# Changing a minibinder against a bacterial DUF718 domain-containing protein

Target sequence: MEKFANCVRCCVKEGCEEKYLEMVNSWGMAEGQERAYTVKTGDREYIFFGVWSSEESLINARSEMIGNLDSIRDLLEELSDDLGVTEPRSGFIKSSINP

Starting binder: MTKEEVALLIIKAEKAGLGGDFSIYPGYSPEKLEKEDISKSNKKELKQARQILKEGLLKIYKESYKNKLKHYKNKNSLAYKLLKKIYEEIKKVL

Modelled complex:
Amino acid sequence: MEKFANCVRCCVKEGCEEKYLEMVNSWGMAEGQERAYTVKTGDREYIFFGVWSSEESLINARSEMIGNLDSIRDLLEELSDDLGVTEPRSGFIKSSINP
Amino acid sequence: MTKEEVALLIIKAEKAGLGGDFSIYPGYSPEKLEKEDISKSNKKELKQARQILKEGLLKIYKESYKNKLKHYKNKNSLAYKLLKKIYEEIKKVL
């Protein structure tokens, strides 16, 4: 079964980064979630990156993922005038290089 | 619309990058969502829609869409209009 990744780009409101990381670090791992990273990519800019055993395992975690993101929505800044507070992407992992 | 059709709209929005802070599929495109025809949904989309119904997730989506819409500053954008339309359809079937 091909592994699946999801990532979510967001911008955290000024003064909210500590609370944002506290909330994200408090989340448990969903069934089938193998890895979860929160990457700082710039000033108040973050990408969440999750690795899942399969696309189905991510789909089965739908309610948990929605609840987690809903819990932090008020800490996030709108990404543009036409976007909400998150920009998600997902897809199959087609290449994996490990030590 | 039926509950299944509303669940299919939610799936299409997720595939267009609008439906979820949690998106299963690539890229942001409100224009792609606007052009979707739920009567031509594939087997994978139907399976997911039925799973949403089986798990009782429409009530969760109702609250999630309400919260999402509050965080849009531009209420004239295509993205906002499409999401608001889906939210109203969720309310109608619940």

Every structure and outcome here reflects a computed view of the interface, not a laboratory measurement.

## Step 1: p.Tyr28Phe + p.Gln48Glu

The predicted change in binding for p.Tyr28Phe + p.Gln48Glu is essentially none. Lacking a hydroxyl, binder loop residue Phe28 loses the hydrogen bond to the backbone of target Asp82, but rests against Asp82 and Leu83. In binder helix 3, Glu48 turns a hydrogen bond with target Arg62 into a salt bridge, while sitting near the like-charged target Glu55. Gains and costs may cancel. The starting binder remains the reference, the best design so far, on which each step builds.

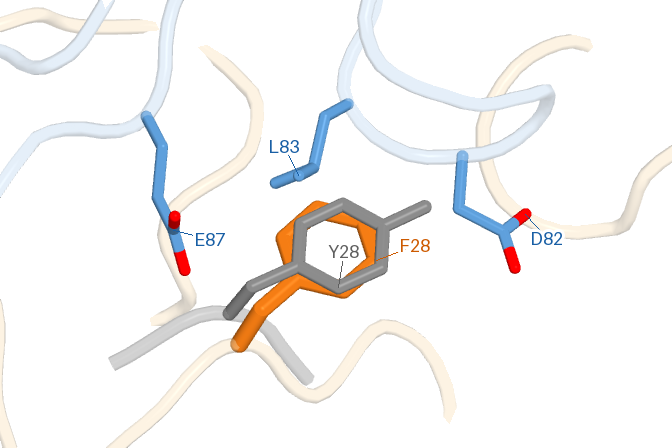
Binder change p.Tyr28Phe, old side chain in gray and new in orange, with target Asp82, Leu83 and Glu87 in blue. Throughout, dashed lines are the polar contacts of just the one model drawn; a bond that most other predictions lack is treated as absent in the text.

## Step 2: p.Tyr25Arg + p.His71Glu

Given p.Tyr25Arg + p.His71Glu, predicted binding drops sharply. In the reference, loop residue Tyr25 only grazes target Ser90, while His71 in helix 4 lies against target Arg73 and Val85 and hydrogen-bonds to Asp74. A glutamate could repel that aspartate, but the variant cannot be placed reliably, so the cause is uncertain.

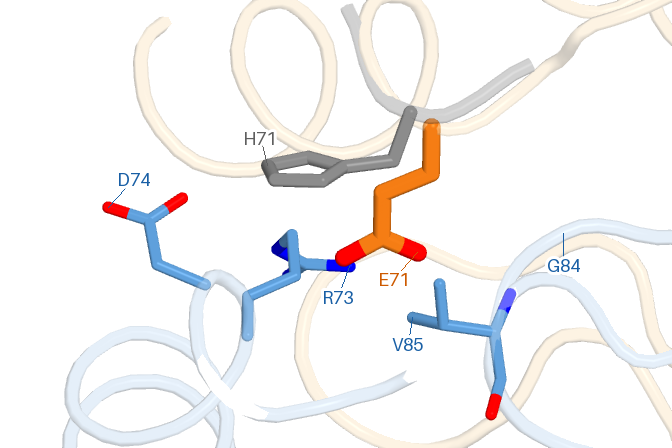
Binder change p.His71Glu, overlaid on the reference pose, with target Arg73, Asp74 and Val85.

## Step 3: p.Gln51Ile

Versus the reference, p.Gln51Ile is predicted to bind worse. Gln51 in binder helix 3 hydrogen-bonds to target Asn60. Isoleucine has no polar group to offer and finds no lasting contact, so the lost bond is the likely cost.

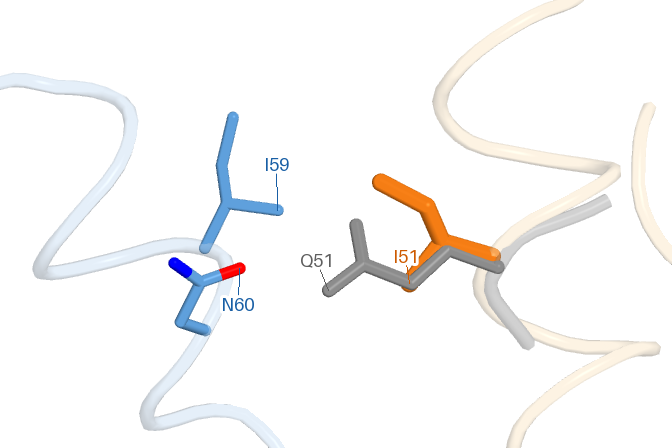
Binder change p.Gln51Ile with target Ile59 and Asn60.

## Step 4: p.Pro26Tyr

The modelled outcome of p.Pro26Tyr is no real change in engagement of the target. Binder loop residue Pro26 just brushes target Arg89 and Ser90, and tyrosine settles on no partner. This position seems to contribute little with either ring, and the proline stays.

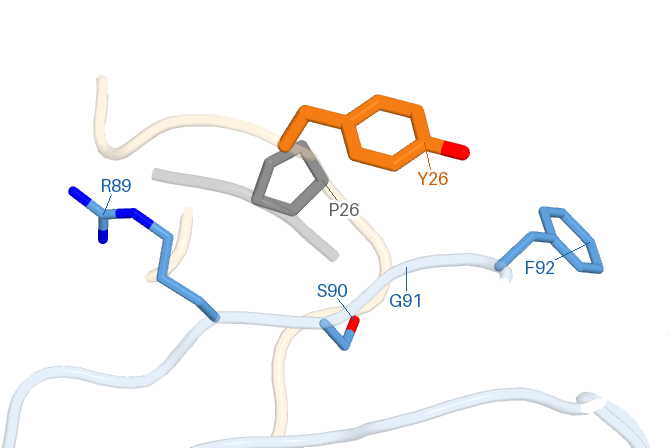
Binder change p.Pro26Tyr with target Arg89, Ser90 and Phe92.

## Step 5: p.Ile11Asp + p.Asn67Tyr + p.His71Trp

If p.Ile11Asp + p.Asn67Tyr + p.His71Trp is introduced, binding is expected to weaken. Asp11 in binder helix 1 gains a salt bridge to target Arg62, but that arginine loses its packing with binder Phe22 and its hydrogen bond with binder Gln48. In helix 4, Tyr67 leans on target Arg73, while Trp71 gives up the histidine's hold on target Arg73, Asp74 and Val85. The new contacts apparently fail to repay the old ones.

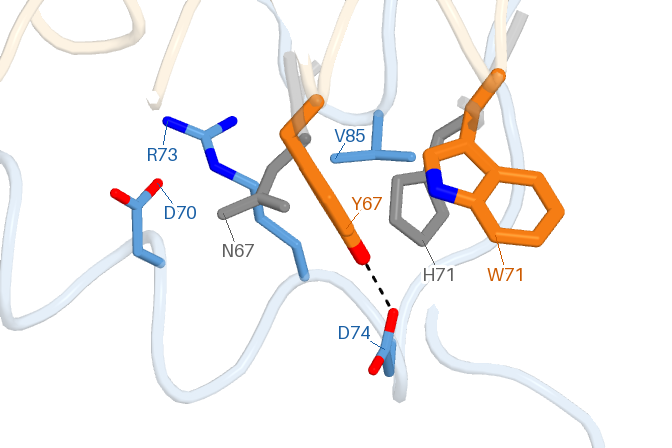
Binder changes p.Asn67Tyr + p.His71Trp with target Asp70, Arg73, Asp74 and Val85.

## Step 6: p.Asp21Tyr + p.Lys73Tyr

For the p.Asp21Tyr + p.Lys73Tyr variant, predicted affinity declines steeply. Both positions lie in binder loops. Asp21 has a salt bridge to target Arg73 and a hydrogen bond to target Thr86, while binder Lys73 meets target Glu78 through packing and a backbone hydrogen bond. Bulky rings may fit poorly, but there is no dependable model of the complex to show which change matters.

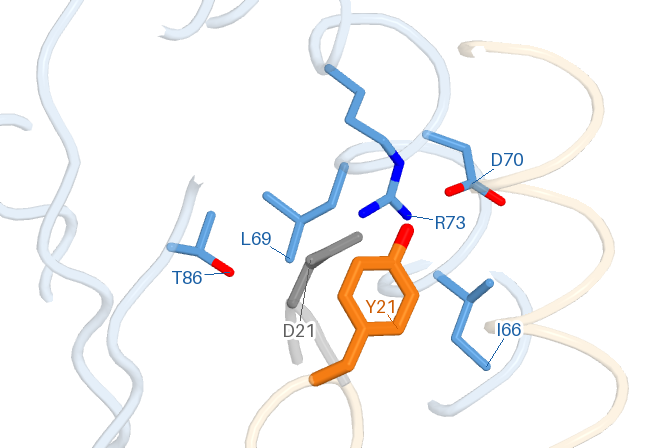
Binder change p.Asp21Tyr, overlaid on the reference pose, with target Leu69, Asp70, Arg73 and Thr86.

## Step 7: p.Glu14Gln + p.Tyr28Arg

The computed change in binding for p.Glu14Gln + p.Tyr28Arg is a large decrease. Gln14 removes the helix 1 charge that pairs with target Arg62, and Arg28 replaces the ring that rests on target Leu83. Either loss could matter, and the variant's placement is too uncertain to separate them.

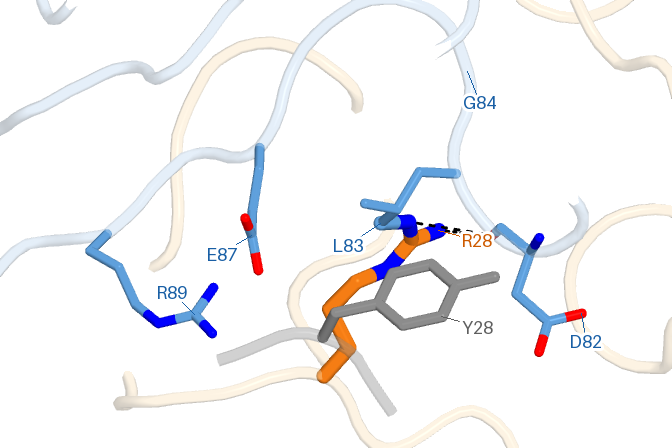
Binder change p.Tyr28Arg with target Asp82, Leu83, Glu87 and Arg89.

## Step 8: p.Asp21His

With p.Asp21His, predicted binding rises. Binder Asp21 touches target Leu69, Arg73 and Thr86, but also sits near the negative charge of target Asp70. His21 exchanges all this for packing against target Met65. Elsewhere, binder Asn67 gains a hydrogen bond to target Arg73, and binder Ile24 leaves target Ile59.

Relief of repulsion and the new packing plausibly outweigh the lost salt bridge, a reminder to judge a charge by all its neighbours. This variant becomes the reference.

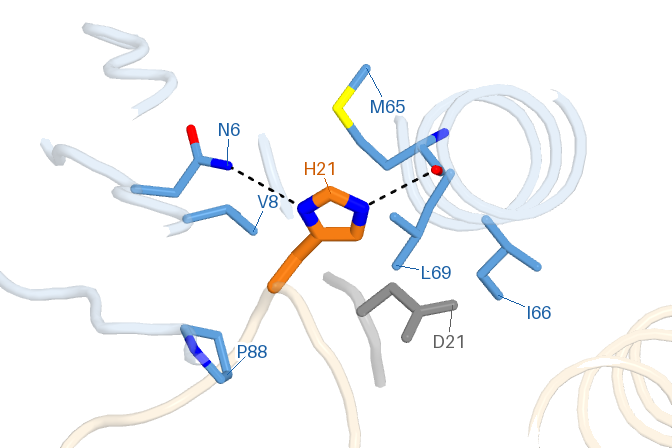
Binder change p.Asp21His, the old binder overlaid on the new pose, with target Asn6, Met65 and Leu69.

## Step 9: p.Ser64Asn

Compared with the new reference, p.Ser64Asn is predicted to bind far worse. Asn64 in binder helix 4 keeps the hydrogen bond to target Asp70 and adds contact with target Ile66. However, binder Ile52 comes away from target Arg62, and binder Asn67 loses its bond to target Arg73. The longer side chain may crowd the helices, though the contacts do not fully explain so large a loss.

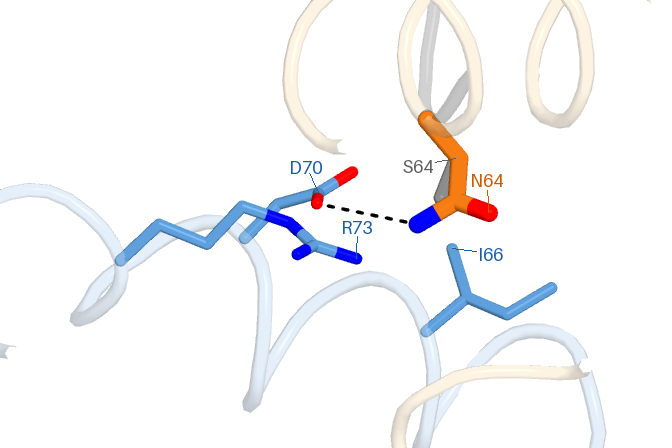
Binder change p.Ser64Asn with target Ile66, Asp70 and Arg73.

## Step 10: p.Ser23Leu

For engagement of the target, the predicted outcome of p.Ser23Leu is little or no change. Binder loop residue Ser23 lies against target Arg89, with a backbone hydrogen bond to target Ser90. Leucine instead reaches the hydrophobic target Leu58 and Ile59, and binder Tyr25 gains a hydrogen bond to target Glu55. This looks like an even trade of strand contacts for helix contacts, and Ser23 stays.

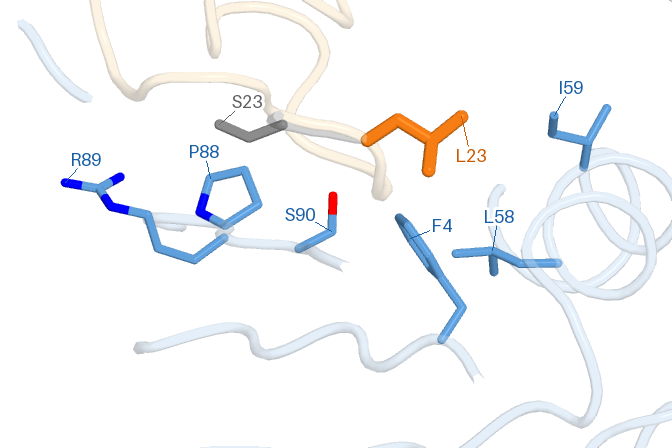
Binder change p.Ser23Leu with target Leu58, Ile59, Arg89 and Ser90.

## Step 11: p.Ile24Gly + p.Lys68Arg

If the binder takes on p.Ile24Gly + p.Lys68Arg, binding is expected to improve. Loop residue Ile24 only skims target Phe4 and Ser90, whereas Gly24 bonds backbone to backbone with Ser90. Binder Tyr28 also gains packing against target Asp82. In helix 4, Arg68 lies against the like-charged target Arg73, just as lysine does. Glycine's flexibility may let the loop meet the strand, but neither change is tested alone. Both carry forward.

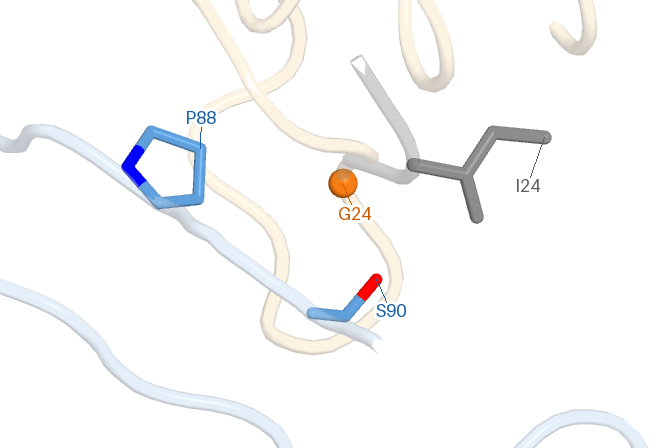
Binder change p.Ile24Gly, the old binder overlaid on the new pose, with target Pro88 and Ser90.

## Step 12: p.Gly20Ser + p.Phe22Met + p.Gln48Glu

For p.Gly20Ser + p.Phe22Met + p.Gln48Glu, modelled affinity improves. In the binder loop, Ser20 makes only glancing contact, like the glycine it replaces. Met22 keeps the packing against target Leu58 but not Met65, and the backbone hydrogen bond to target Asn6 passes from binder position 22 to His21. Glu48 stays against target Ile59 and forms a salt bridge with target Arg62, which loses its contacts with binder Leu57 and Tyr61. Binder Gly24 also gives up a hydrogen bond to target Ser90.

The salt bridge may help, but Glu48 brings no net gain alongside Phe28 in step 1, so credit belongs to the combination. All three changes enter the reference.

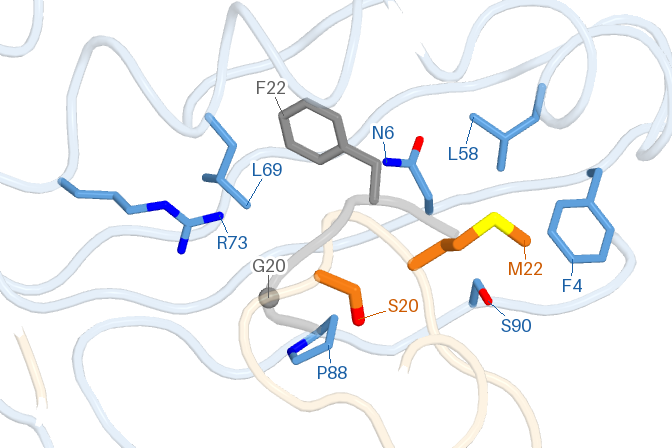
Binder changes p.Gly20Ser + p.Phe22Met with target Asn6, Leu58, Leu69 and Pro88.

## Step 13: p.Glu48Tyr

The predicted change in binding for p.Glu48Tyr is a decrease. Tyrosine still covers target Ile59 but cannot form the salt bridge with target Arg62. Binder Leu57 and Tyr61 regain that arginine, while binder Gly19 and Asn67 lose hydrogen bonds to target Arg73 and Asp70, respectively. This single change suggests that a negative charge suits position 48 in this background.

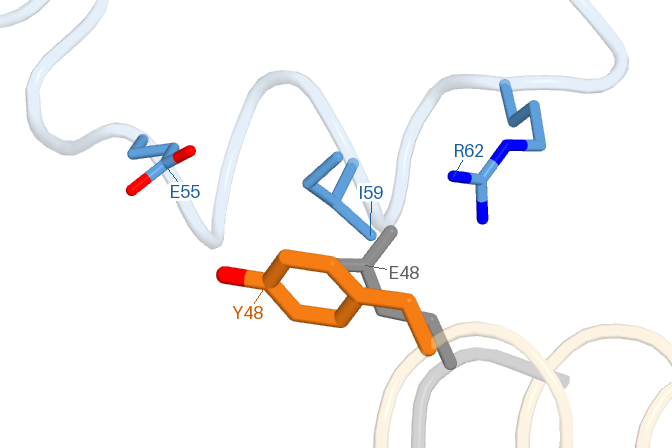
Binder change p.Glu48Tyr with target Glu55, Ile59 and Arg62.

## Step 14: p.Glu14Lys + p.Lys47Arg

Given p.Glu14Lys + p.Lys47Arg, computed binding falls steeply. No trustworthy arrangement of the complex emerges. In the reference, Lys47 in helix 3 hardly reaches target Glu56, whereas Glu14 pairs with target Arg62. Putting a positive charge beside that arginine is the likelier cause, although it is not tested separately.

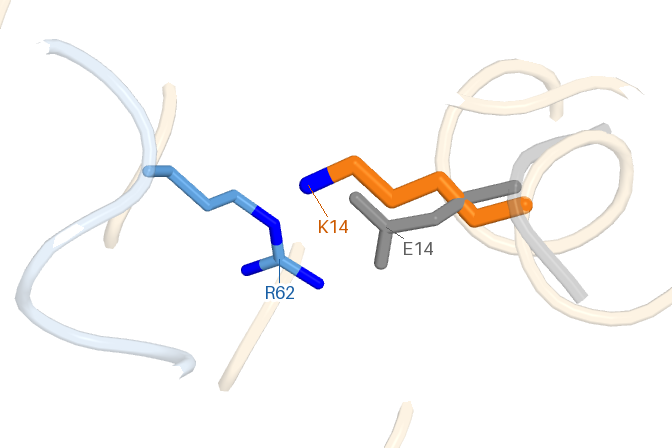
Binder change p.Glu14Lys, overlaid on the reference pose, with target Arg62.

## Step 15: p.Ser20Lys + p.Tyr61Phe + p.His71Tyr

Against the reference, p.Ser20Lys + p.Tyr61Phe + p.His71Tyr is predicted to bind much worse. In binder helix 4, Phe61 still touches target Ile66 and adds Arg62, and Tyr71 preserves the histidine's contacts. Yet the binder shifts: Lys20 only grazes target Ser90, Gly19 loses target Arg73, and His21 loses target Asn6 and Met65. The long lysine may dislodge this loop, though the other changes could contribute.

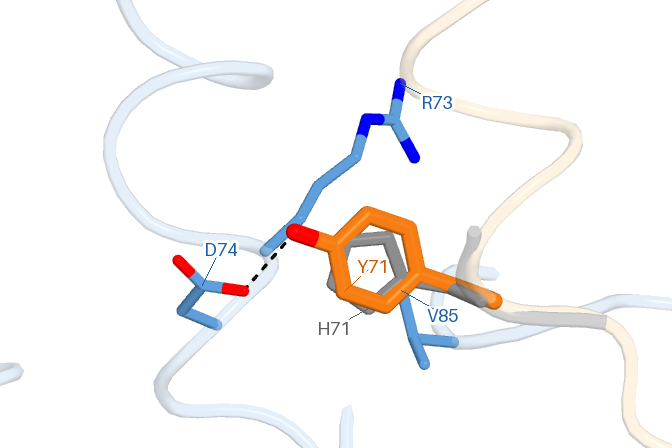
Binder change p.His71Tyr with target Arg73, Asp74 and Val85.

## Step 16: p.Gln51Met + p.Tyr61Arg + p.Arg68Leu

The computed outcome of p.Gln51Met + p.Tyr61Arg + p.Arg68Leu is a large loss of engagement. The binder's position is unresolved, so only the old contacts offer clues. Met51 removes the amide that bonds to target Asn60, and Arg61 puts a charge where a ring covers the hydrophobic target Ile66. Leu68 removes a like charge beside target Arg73, but any benefit is hidden in this combination.

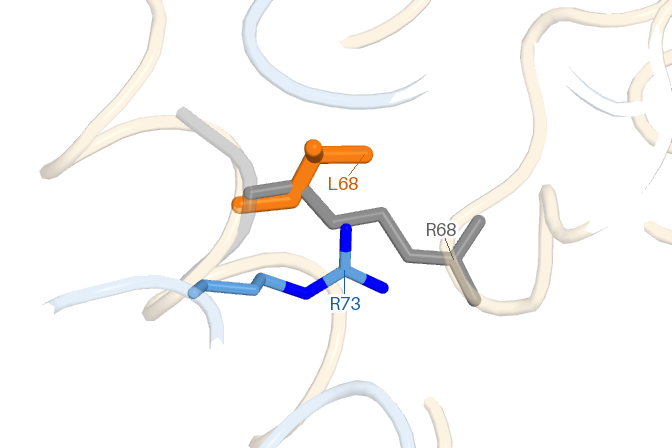
Binder change p.Arg68Leu, overlaid on the reference pose, with target Arg73.

## Step 17: p.Glu14Met + p.Ile60Phe + p.Asn67Gln

If p.Glu14Met + p.Ile60Phe + p.Asn67Gln is introduced, binding is expected to weaken greatly. Binder Met14 cannot form a salt bridge with target Arg62. In helix 4, Phe60 enlarges a side chain already against target Ile66, and Gln67 lengthens one that bonds to the backbone of target Asp70. Lost charge and crowding are both plausible, but the variant gives no reliable structure to check.

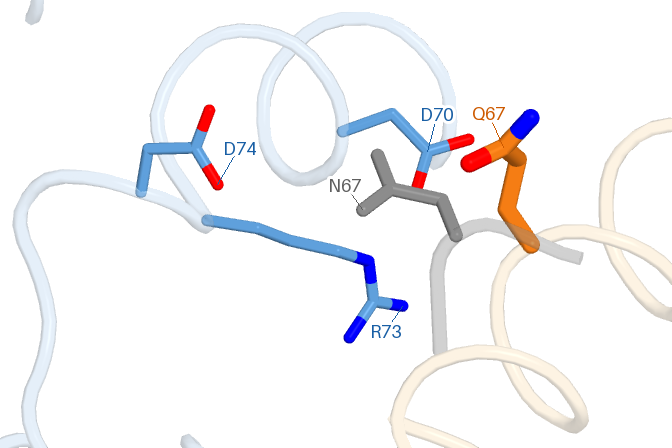
Binder change p.Asn67Gln with target Asp70, Arg73 and Asp74.

## Step 18: p.Ser23Ala + p.Tyr28Ile + p.Lys70Pro

For the p.Ser23Ala + p.Tyr28Ile + p.Lys70Pro variant, predicted affinity declines sharply. Binder Ala23 retains the packing with target Pro88 and the backbone bond to target Ser90. Ile28, however, lets go of target Asp82 and Leu83, and Pro70 loses the lysine's salt bridge to target Asp74. These losses are the likelier causes, and proline may also distort helix 4.

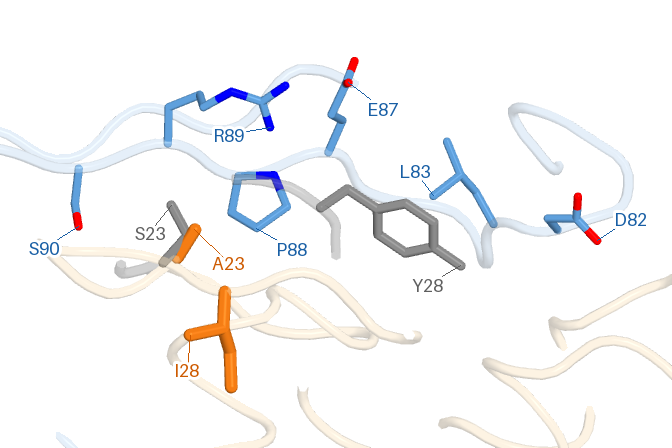
Binder changes p.Ser23Ala + p.Tyr28Ile with target Asp82, Leu83, Pro88 and Ser90.

## Step 19: p.His21Asn

The modelled change in binding for p.His21Asn is a large decrease. Binder Asn21 touches target Met65 and Leu69 and hydrogen-bonds to the Met65 backbone, but the backbone bond to target Asn6 disappears. Farther away, binder Asn67 and Tyr72 lose target Asp70 and Asp82, respectively, although contacts around target Arg62 increase. Since asparagine is also uncharged, histidine probably offers more than the removal of aspartate's charge: its ring may help seat the loop.

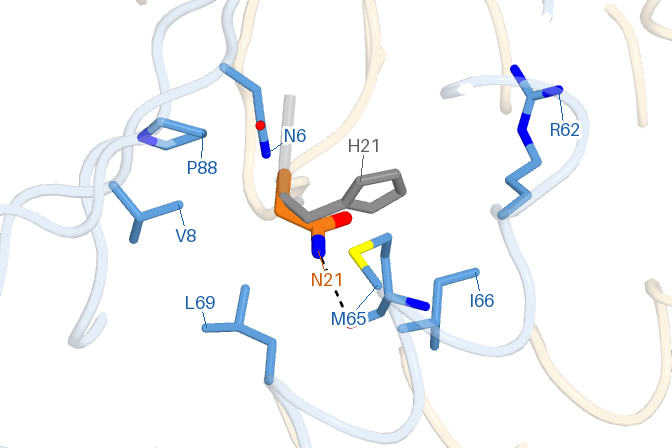
Binder change p.His21Asn with target Asn6, Arg62, Met65 and Leu69.

## The resulting design

The best design is that of step 12, carrying p.Gly20Ser + p.Asp21His + p.Phe22Met + p.Ile24Gly + p.Gln48Glu + p.Lys68Arg. It is predicted to bind far better than the starting binder.

Final sequence: MTKEEVALLIIKAEKAGLGSHMSGYPGYSPEKLEKEDISKSNKKELKEARQILKEGLLKIYKESYKNRLKHYKNKNSLAYKLLKKIYEEIKKVL

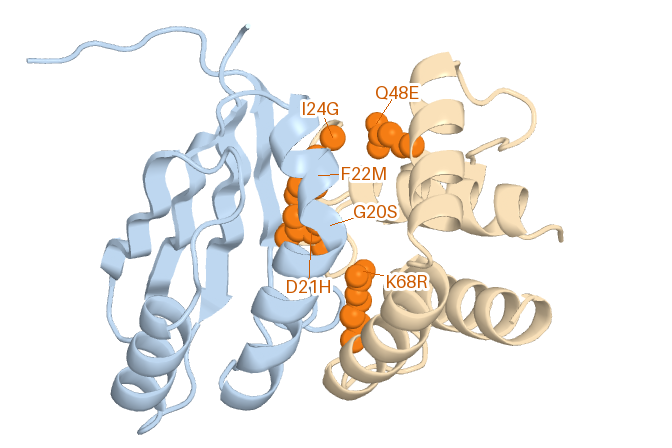
The whole final complex, with the target in pale blue, the binder in pale orange and the side chains that differ from the start as orange spheres.

## What this target wants from a binder

Around target Arg62, the predictions favor glutamates at binder positions 14 and 48, with Gln51 reaching target Asn60. Every variant that replaces Glu14 fares far worse, although each also carries other changes.

In the binder loop that meets the target's strands and Met65, they favor histidine at 21, a preference supported by single changes. Small residues at 20 and 24 and methionine at 22 are favored as parts of combinations, while positions 23 and 26 tolerate leucine and tyrosine, respectively.

Along binder helix 4, the favored design sets Ile60 and Tyr61 against target Ile66, the small polar Ser64 and Asn67 at target Asp70, and Lys70 and His71 at target Asp74. Aromatic rings at binder positions 28 and 72 cover the target loop around Leu83.

The predictions argue against isoleucine at 51, tyrosine at 48 and asparagine at 21 or 64. Less directly, they disfavor a neutral or positive residue at 14, a long side chain at 20, a nonaromatic one at 28, proline at 70 and replacement of His71. Added local contact is often not enough when contacts elsewhere on the interface are lost.